Antibody Fv variants against a lobster putative arginine methyltransferase

The target was putative arginine N-methyltransferase 9-like 2 from Homarus americanus.

Target sequence: MSGRPTAQGAINGKTKASLVTGSQVAQRHLQEFEWCQQRGDIGRSFSHLSLALCILPHLKTQYYTTYLEVFEDWIAKVEENNGFQESMTIFEVALNHYPDSPDLHHLLAKTLSR

Starting Fv, with VH and VL each numbered sequentially: VH: QVQLQESGPGLVKPSETLSLTCTVSGFPISGYFHHWVRQAPGKGLEWLGVIDSKGETDYNTPFTSRLTISVDTSKNQFSLKLSSVTAADTAVYYCARVGNAILGHWGQGTLVTVSS VL: EIVLTQSPDFQSVTPKEKVTITCRASQSVSDYLHWYQQKPDQSPKLLIKHASSLQSGIPSRFSGSGSGTDFTLTINSLEAEDAATYYCQQSKDNPYTFGQGTKLEIK

A model of the two together, with the target as the first chain:
Amino acid sequence: MSGRPTAQGAINGKTKASLVTGSQVAQRHLQEFEWCQQRGDIGRSFSHLSLALCILPHLKTQYYTTYLEVFEDWIAKVEENNGFQESMTIFEVALNHYPDSPDLHHLLAKTLSR
Amino acid sequence: QVQLQESGPGLVKPSETLSLTCTVSGFPISGYFHHWVRQAPGKGLEWLGVIDSKGETDYNTPFTSRLTISVDTSKNQFSLKLSSVTAADTAVYYCARVGNAILGHWGQGTLVTVSS
Amino acid sequence: EIVLTQSPDFQSVTPKEKVTITCRASQSVSDYLHWYQQKPDQSPKLLIKHASSLQSGIPSRFSGSGSGTDFTLTINSLEAEDAATYYCQQSKDNPYTFGQGTKLEIK
Repeated sequence: MSGRPTAQGAINGKTKASLVTGSQVAQRHLQEFEWCQQRGDIGRSFSHLSLALCILPHLKTQYYTTYLEVFEDWIAKVEENNGFQESMTIFEVALNHYPDSPDLHHLLAKTLSR
Repeated sequence: QVQLQESGPGLVKPSETLSLTCTVSGFPISGYFHHWVRQAPGKGLEWLGVIDSKGETDYNTPFTSRLTISVDTSKNQFSLKLSSVTAADTAVYYCARVGNAILGHWGQGTLVTVSS
Repeated sequence: EIVLTQSPDFQSVTPKEKVTITCRASQSVSDYLHWYQQKPDQSPKLLIKHASSLQSGIPSRFSGSGSGTDFTLTINSLEAEDAATYYCQQSKDNPYTFGQGTKLEIK
């Protein structure tokens, strides 16, 4: 029956407005994030969420727990592929979003102790 | 902390509609797919269906005529209705959230008994 | 629908021994295969994600392997607290499906 168990419209990206606002761009990234989470594309999940939060910084508080979960999944994936330098770059991105996060600083310390 | 909690009547009469709500805290349900899973006493786990933040659903085939899943983003809730229930629908009902294609967050479950 | 068949259905095991539980999928699920532990009156608890990645907080005696259609959950040096029912689950396609479960008891 349904070939796609997901939000098909978000994948299509067919908004044709003559002017697309920053809020609309961020919402498209959140829709792509939702789809990526459903299908297990953790790298694109992290990218879309990070971009949405960059465009609409007021969302950072409500998405903090989500961001940490996606970050931990992505770091684990990157480290599995022997990407220590890439993981440090990803920590830098995350700390730019949440510079005072005790959770991110704890995770960084844990990673560096390995 | 991400938490999911099922609520609703624990006893439902045969032929009536089972109605449950999953209340989510610690994250907005916008941006996630949410699932319902059930387990009859002493039996295995059975996937019922999924809903996205726009209200689009996919139901397991045996339930397509009786199951409705809905979402209310303003209340951070999603719901399940199963019509025309029988004793075979007696089960613990779980709500769950997917992340990275994994059902990683589950509610505690609520037992619904279908009995006269 | 992707059918997951676990083996064995039931196993009684001496503490400290190695336990192996298998899961065979009726078609490839790539690495979209996850393992859960369920104790009586509790919700399922994620153990292994994406075939082989250990979930945070799960003891290292648990490991997973496999890809495609054949998957294995291994418990090295079984502990009394590991008595539970174990399920594999695939998230490759809807409907999500679970194996029938493997009940593990301690002798």

All structures and outcomes here came from computed predictions, not laboratory measurements.

1. The first candidate carried VH p.Phe33Leu in CDR-H1, where the phenylalanine lay against target Glu34, Trp35 and Gln38. It ranked worse than the start, which remained the working design. Leucine touched the same residues, but hydrogen bonds shifted elsewhere: VH Gly31 and Asp52 gained them, while VH His105 and VL Tyr32 lost theirs. A flat ring probably fitted this patch better than a branched chain.

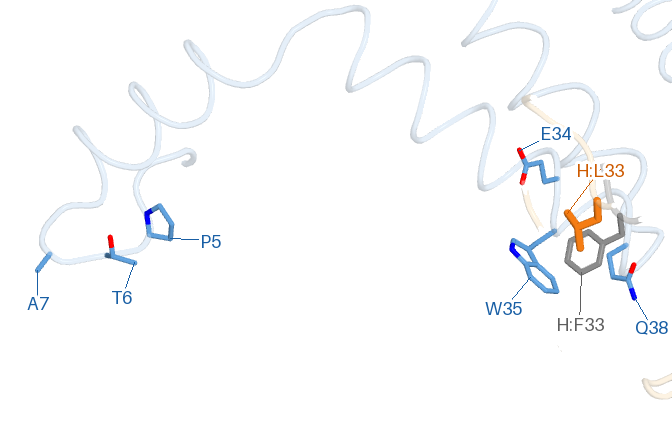
VH p.Phe33Leu beside target Glu34, Trp35 and Gln38, with the old side chain gray, the new one orange and target residues blue. In every panel, a dashed line is a polar contact in that particular model; some don't hold up in repeat predictions, and the text doesn't count them.

2. VH p.Arg97Leu replaced the CDR-H3 arginine that formed a salt bridge with target Glu69. The candidate was predicted to bind far worse. It could not be placed reliably on the target, suggesting that the charge pair, which leucine cannot form, was an important anchor.

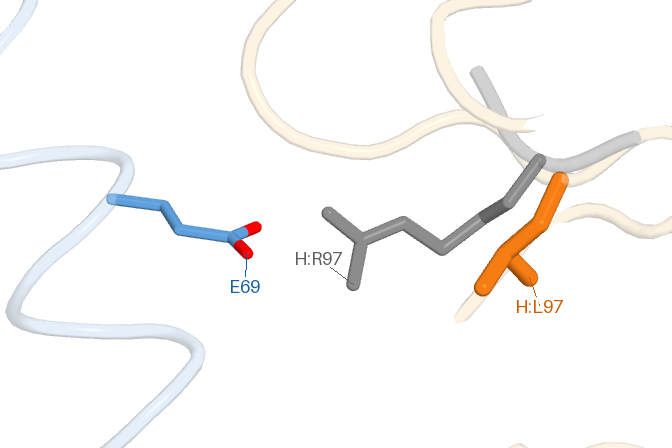
VH p.Arg97Leu beside target Glu69.

3. VH p.His105Arg changed another CDR-H3 partner of target Glu69, this one hydrogen-bonded to it. The ranking hardly moved, and histidine stayed. Arginine made a salt bridge with the glutamate, while VH Tyr32 lost its packing against target Phe33. With VH Arg97 already there, another positive charge may have added little.

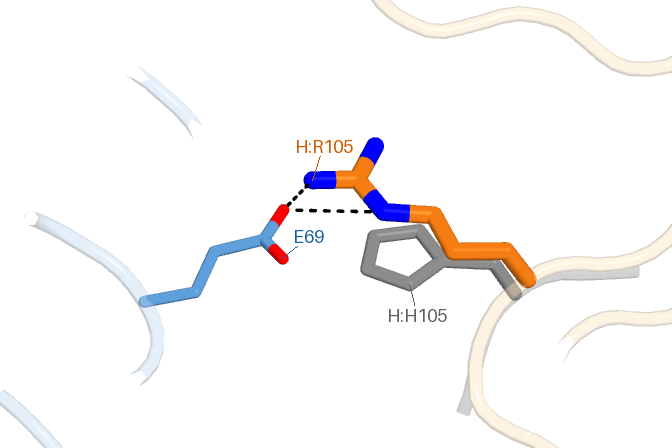
VH p.His105Arg beside target Glu69.

4. VH p.Val98Gln altered a CDR-H3 valine that rested against target Gln38. The substitution was computed to be unfavorable. Glutamine kept that contact and added a hydrogen bond to the same residue's backbone, but VH Tyr32 no longer packed against target Phe33, and VH His105 lost its bond to target Glu69. Accommodating the longer chain apparently cost more than its new bond returned.

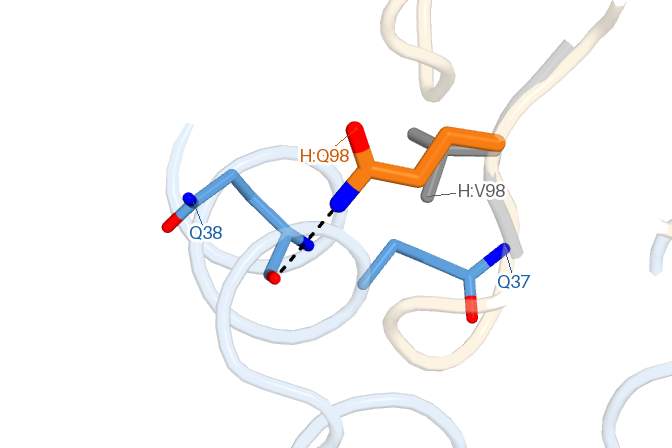
VH p.Val98Gln with target Gln37 and Gln38.

5. VH p.Tyr32Thr replaced a CDR-H1 tyrosine that lay against target Phe33 and Thr66 and hydrogen-bonded to the latter. This was a much poorer predicted binder. No dependable complex emerged, plausibly because threonine was too short to cover the same surface.

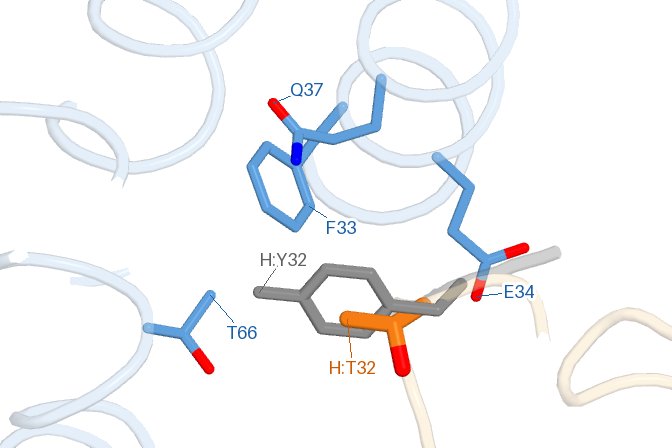
VH p.Tyr32Thr with target Phe33, Glu34, Gln37 and Thr66.

6. VH p.Ser53Asn/VL p.Tyr96Ala changed both chains. The CDR-H2 serine had hydrogen-bonded to target Glu34 through backbone and side chain, and the CDR-L3 tyrosine to target Gln38. The pair ranked far worse, and its position on the target was uncertain. Alanine cannot replace the tyrosine's bond and asparagine may have fitted badly, but their effects could not be separated.

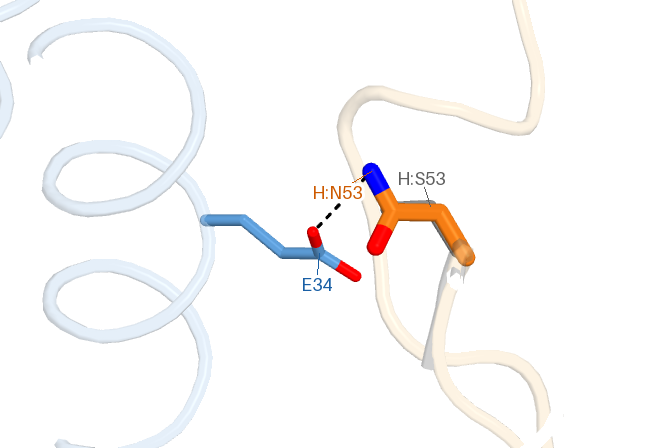
VH p.Ser53Asn beside target Glu34.

7. VH p.Tyr32Thr/p.Glu56Asn again removed the tyrosine that met target Phe33 and Thr66, along with a CDR-H2 glutamate that had no consistent target contact. Predicted binding was far worse, with no reliable arrangement of the complex. The threonine had caused a large drop alone, so it probably sufficed here too.

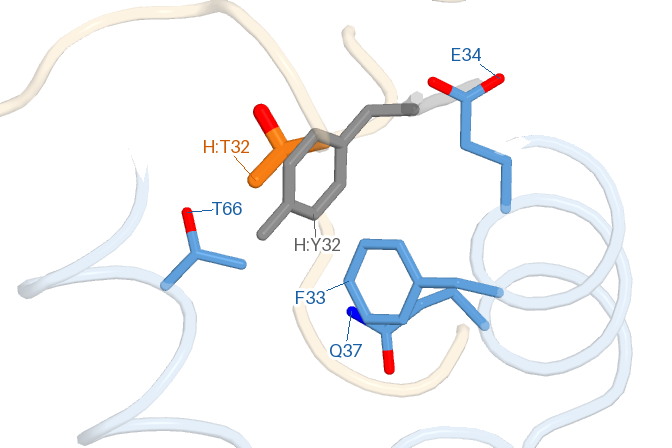
VH p.Tyr32Thr near target Phe33 and Thr66.

8. VH p.Phe27Asn replaced a CDR-H1 ring that only grazed target Thr66. The candidate ranked level with the working design and was not kept. Asparagine hydrogen-bonded to that threonine, perhaps making up for whatever the ring had supplied.

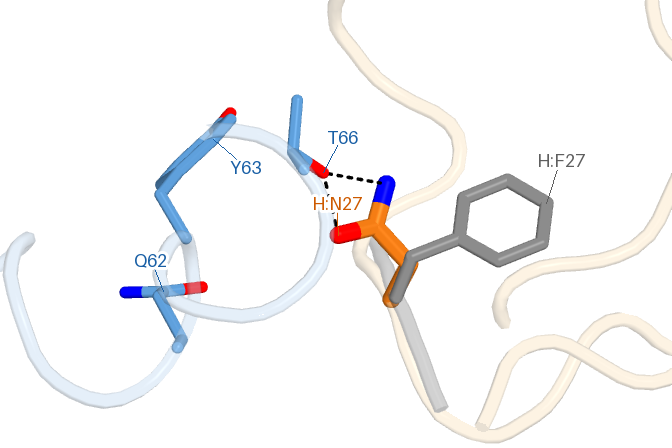
VH p.Phe27Asn with target Gln62, Tyr63 and Thr66.

9. VH p.Gly31His/p.Tyr32Asn altered neighbors in CDR-H1. The glycine had brushed target Phe33 and Glu34, while the tyrosine engaged target Phe33 and Thr66. Together the substitutions were computed to be strongly unfavorable, and no contacts could be assigned with confidence. Loss of the ring was a likely cause, though crowding by histidine could have contributed.

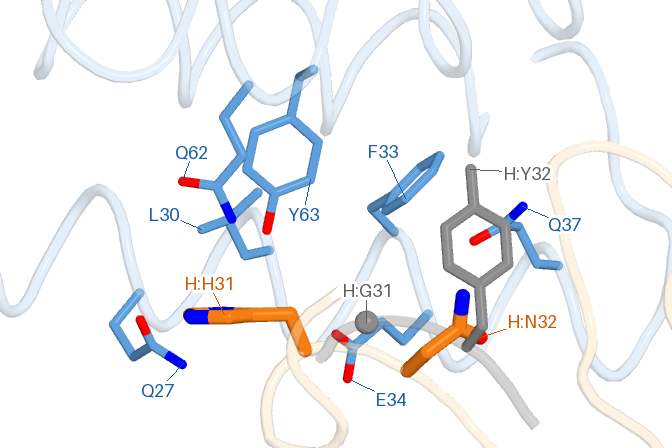
VH p.Gly31His/p.Tyr32Asn with target Leu30, Phe33, Glu34 and Gln37.

10. VH p.Asn100Tyr changed a CDR-H3 residue that sat against target Ile42 and shared a main-chain hydrogen bond with target Gln37. It ranked far worse than the working design, still the starting Fv. The prediction did not settle on a binding mode, possibly because the site had no room for a bulky ring.

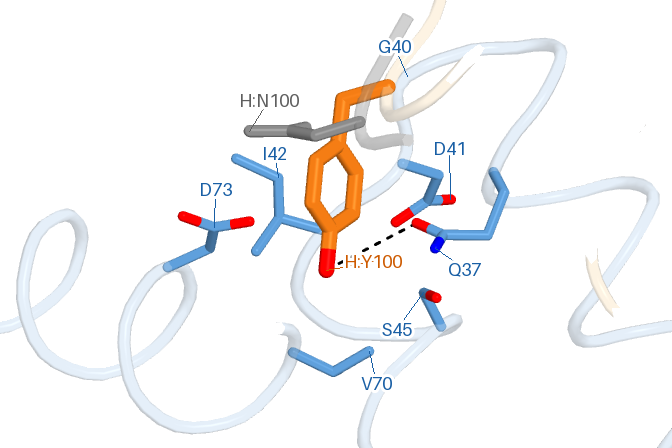
VH p.Asn100Tyr with target Gln37, Ile42, Ser45 and Asp73.

11. VH p.Phe33Tyr/p.Asp52Asn changed the ring lying on target Glu34, Trp35 and Gln38, and a CDR-H2 aspartate in faint contact with target Glu34. The candidate was predicted to bind better and became the working design. Both new residues kept the old contacts, and VH Tyr32 lost its packing against target Phe33, so the contacts did not explain the gain. Removing a negative charge near target Glu34 may have helped, but neither substitution was tested alone.

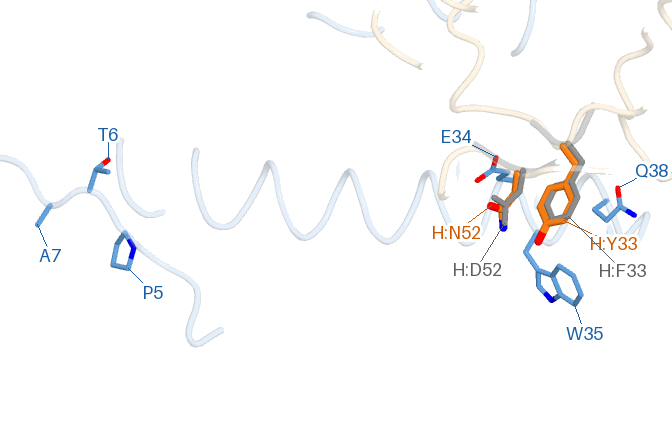
VH p.Phe33Tyr/p.Asp52Asn with target Glu34, Trp35 and Gln38.

12. VH p.Tyr32Asn replaced a tyrosine that now leaned on target Gln37 and Thr66, still hydrogen-bonding to the threonine. The result was a far poorer predicted binder, without a trustworthy placement. As with threonine, a short polar side chain seemed unable to stand in for the ring.

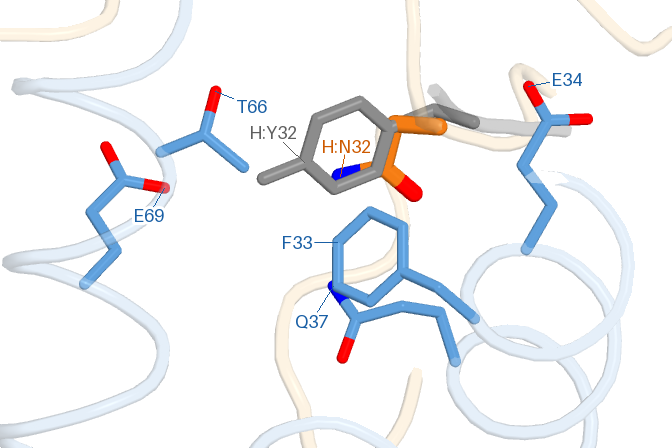
VH p.Tyr32Asn with target Phe33, Gln37 and Thr66.

13. VH p.Ile102Tyr changed a CDR-H3 isoleucine that made no lasting contact with the target. It was computed to be favorable and was carried forward. Tyrosine lay against target Asp73 and hydrogen-bonded to it. VH Phe27 also gained packing against target Gln62 and Tyr63, while VH Asn100 traded its main-chain bond with target Gln37 for a hydrogen bond to target Ser45. The ring's reach and polar tip probably let this position join the interface.

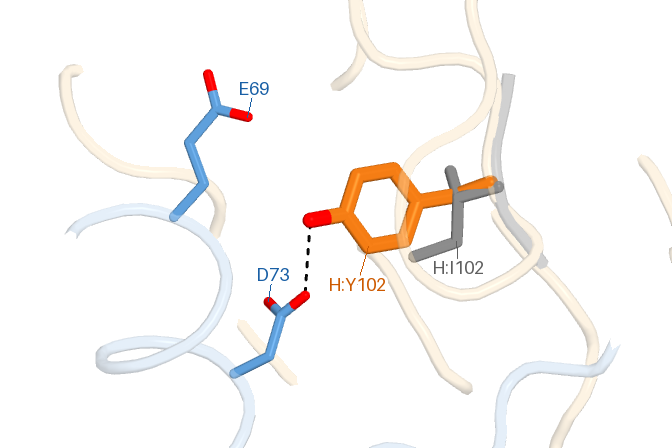
VH p.Ile102Tyr with target Glu69 and Asp73.

14. Next came VH p.Tyr32Arg/p.His105Asn. The tyrosine had touched and hydrogen-bonded to target Thr66, with a backbone bond to target Glu34, and the histidine had bonded to target Glu69. This candidate ranked worse and was set aside. Arginine contacted and hydrogen-bonded to target Gln37 and formed a salt bridge with target Glu69. Asparagine found no stable partner, however, and VH Phe27 lost its packing against target Gln62. The new polar contacts apparently did not offset the losses, though neither substitution could be blamed alone.

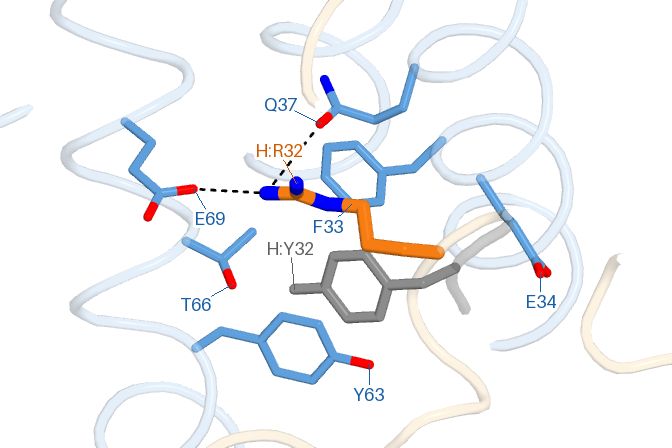
VH p.Tyr32Arg with target Gln37, Thr66 and Glu69.

15. VH p.Tyr32Phe removed only the hydroxyl from the tyrosine that met target Thr66 and, through its backbone, target Glu34. This was a better predicted binder and became the working design. Phenylalanine lay against target Phe33 and Thr66 without either former hydrogen bond. Taken with the threonine, asparagine and arginine variants, this suggested that aromatic packing was what mattered here.

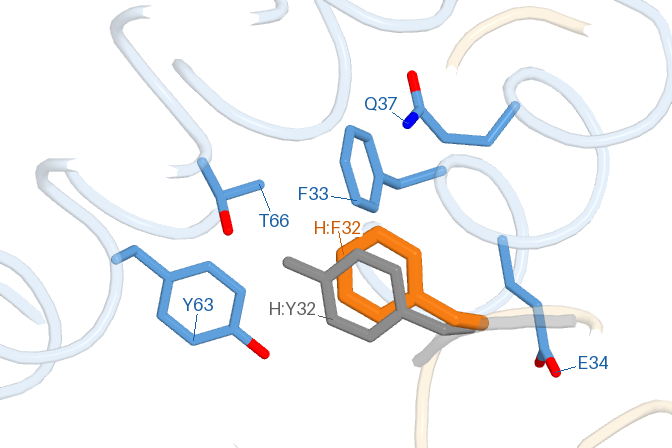
VH p.Tyr32Phe with target Phe33, Glu34 and Thr66.

16. VH p.Lys54Arg replaced a CDR-H2 lysine that just reached target Gln31. Predicted binding was essentially unchanged, so lysine stayed. Arginine formed a salt bridge with target Glu34, whose benefit may have been canceled by the cost of stripping water from the charges.

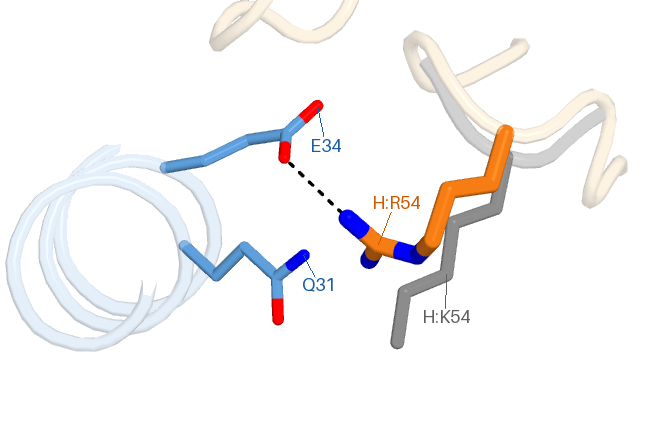
VH p.Lys54Arg with target Gln31 and Glu34.

The best design overall was candidate 15, which carried VH p.Tyr32Phe/p.Phe33Tyr/p.Asp52Asn/p.Ile102Tyr and an unchanged VL. It ranked far better than the start, and its interface was predicted with confidence.

Final sequence: VH: QVQLQESGPGLVKPSETLSLTCTVSGFPISGFYHHWVRQAPGKGLEWLGVINSKGETDYNTPFTSRLTISVDTSKNQFSLKLSSVTAADTAVYYCARVGNAYLGHWGQGTLVTVSS VL: EIVLTQSPDFQSVTPKEKVTITCRASQSVSDYLHWYQQKPDQSPKLLIKHASSLQSGIPSRFSGSGSGTDFTLTINSLEAEDAATYYCQQSKDNPYTFGQGTKLEIK

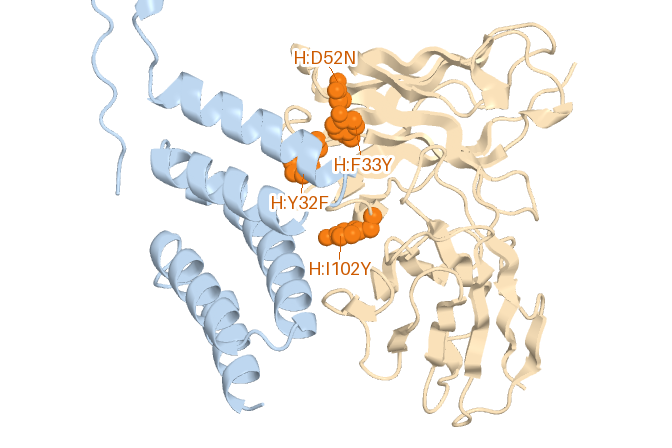
The whole final complex, with the target pale blue, the binder pale orange and the side chains that differ from the start as orange spheres.

Against this target, the predictions favored aromatic side chains at three VH positions: Phe32 against target Phe33 and Thr66, a ring at 33 over target Glu34, Trp35 and Gln38, and Tyr102 reaching target Asp73. VH Tyr33 and neutral Asn52 were supported only as a pair. The predictions also favored keeping VH Arg97 opposite target Glu69, and compact residues at VH Val98 and Asn100, against target Gln38 and Ile42 respectively.

Polar contacts surrounded this core in the final model. VH Ser53 bonded to target Glu34 and VL Tyr96 to target Gln38, and replacing both was strongly disfavored. VL Asp31 and Lys49 formed salt bridges with target Lys77 and Asp73, though neither was varied.

The predictions argued against short polar residues at VH 32, leucine at VH 33 or 97, glutamine at VH 98 and a bulky ring at VH 100. They gave no consistent reward for an extra hydrogen bond or salt bridge, and appeared to favor a good fit of shape first.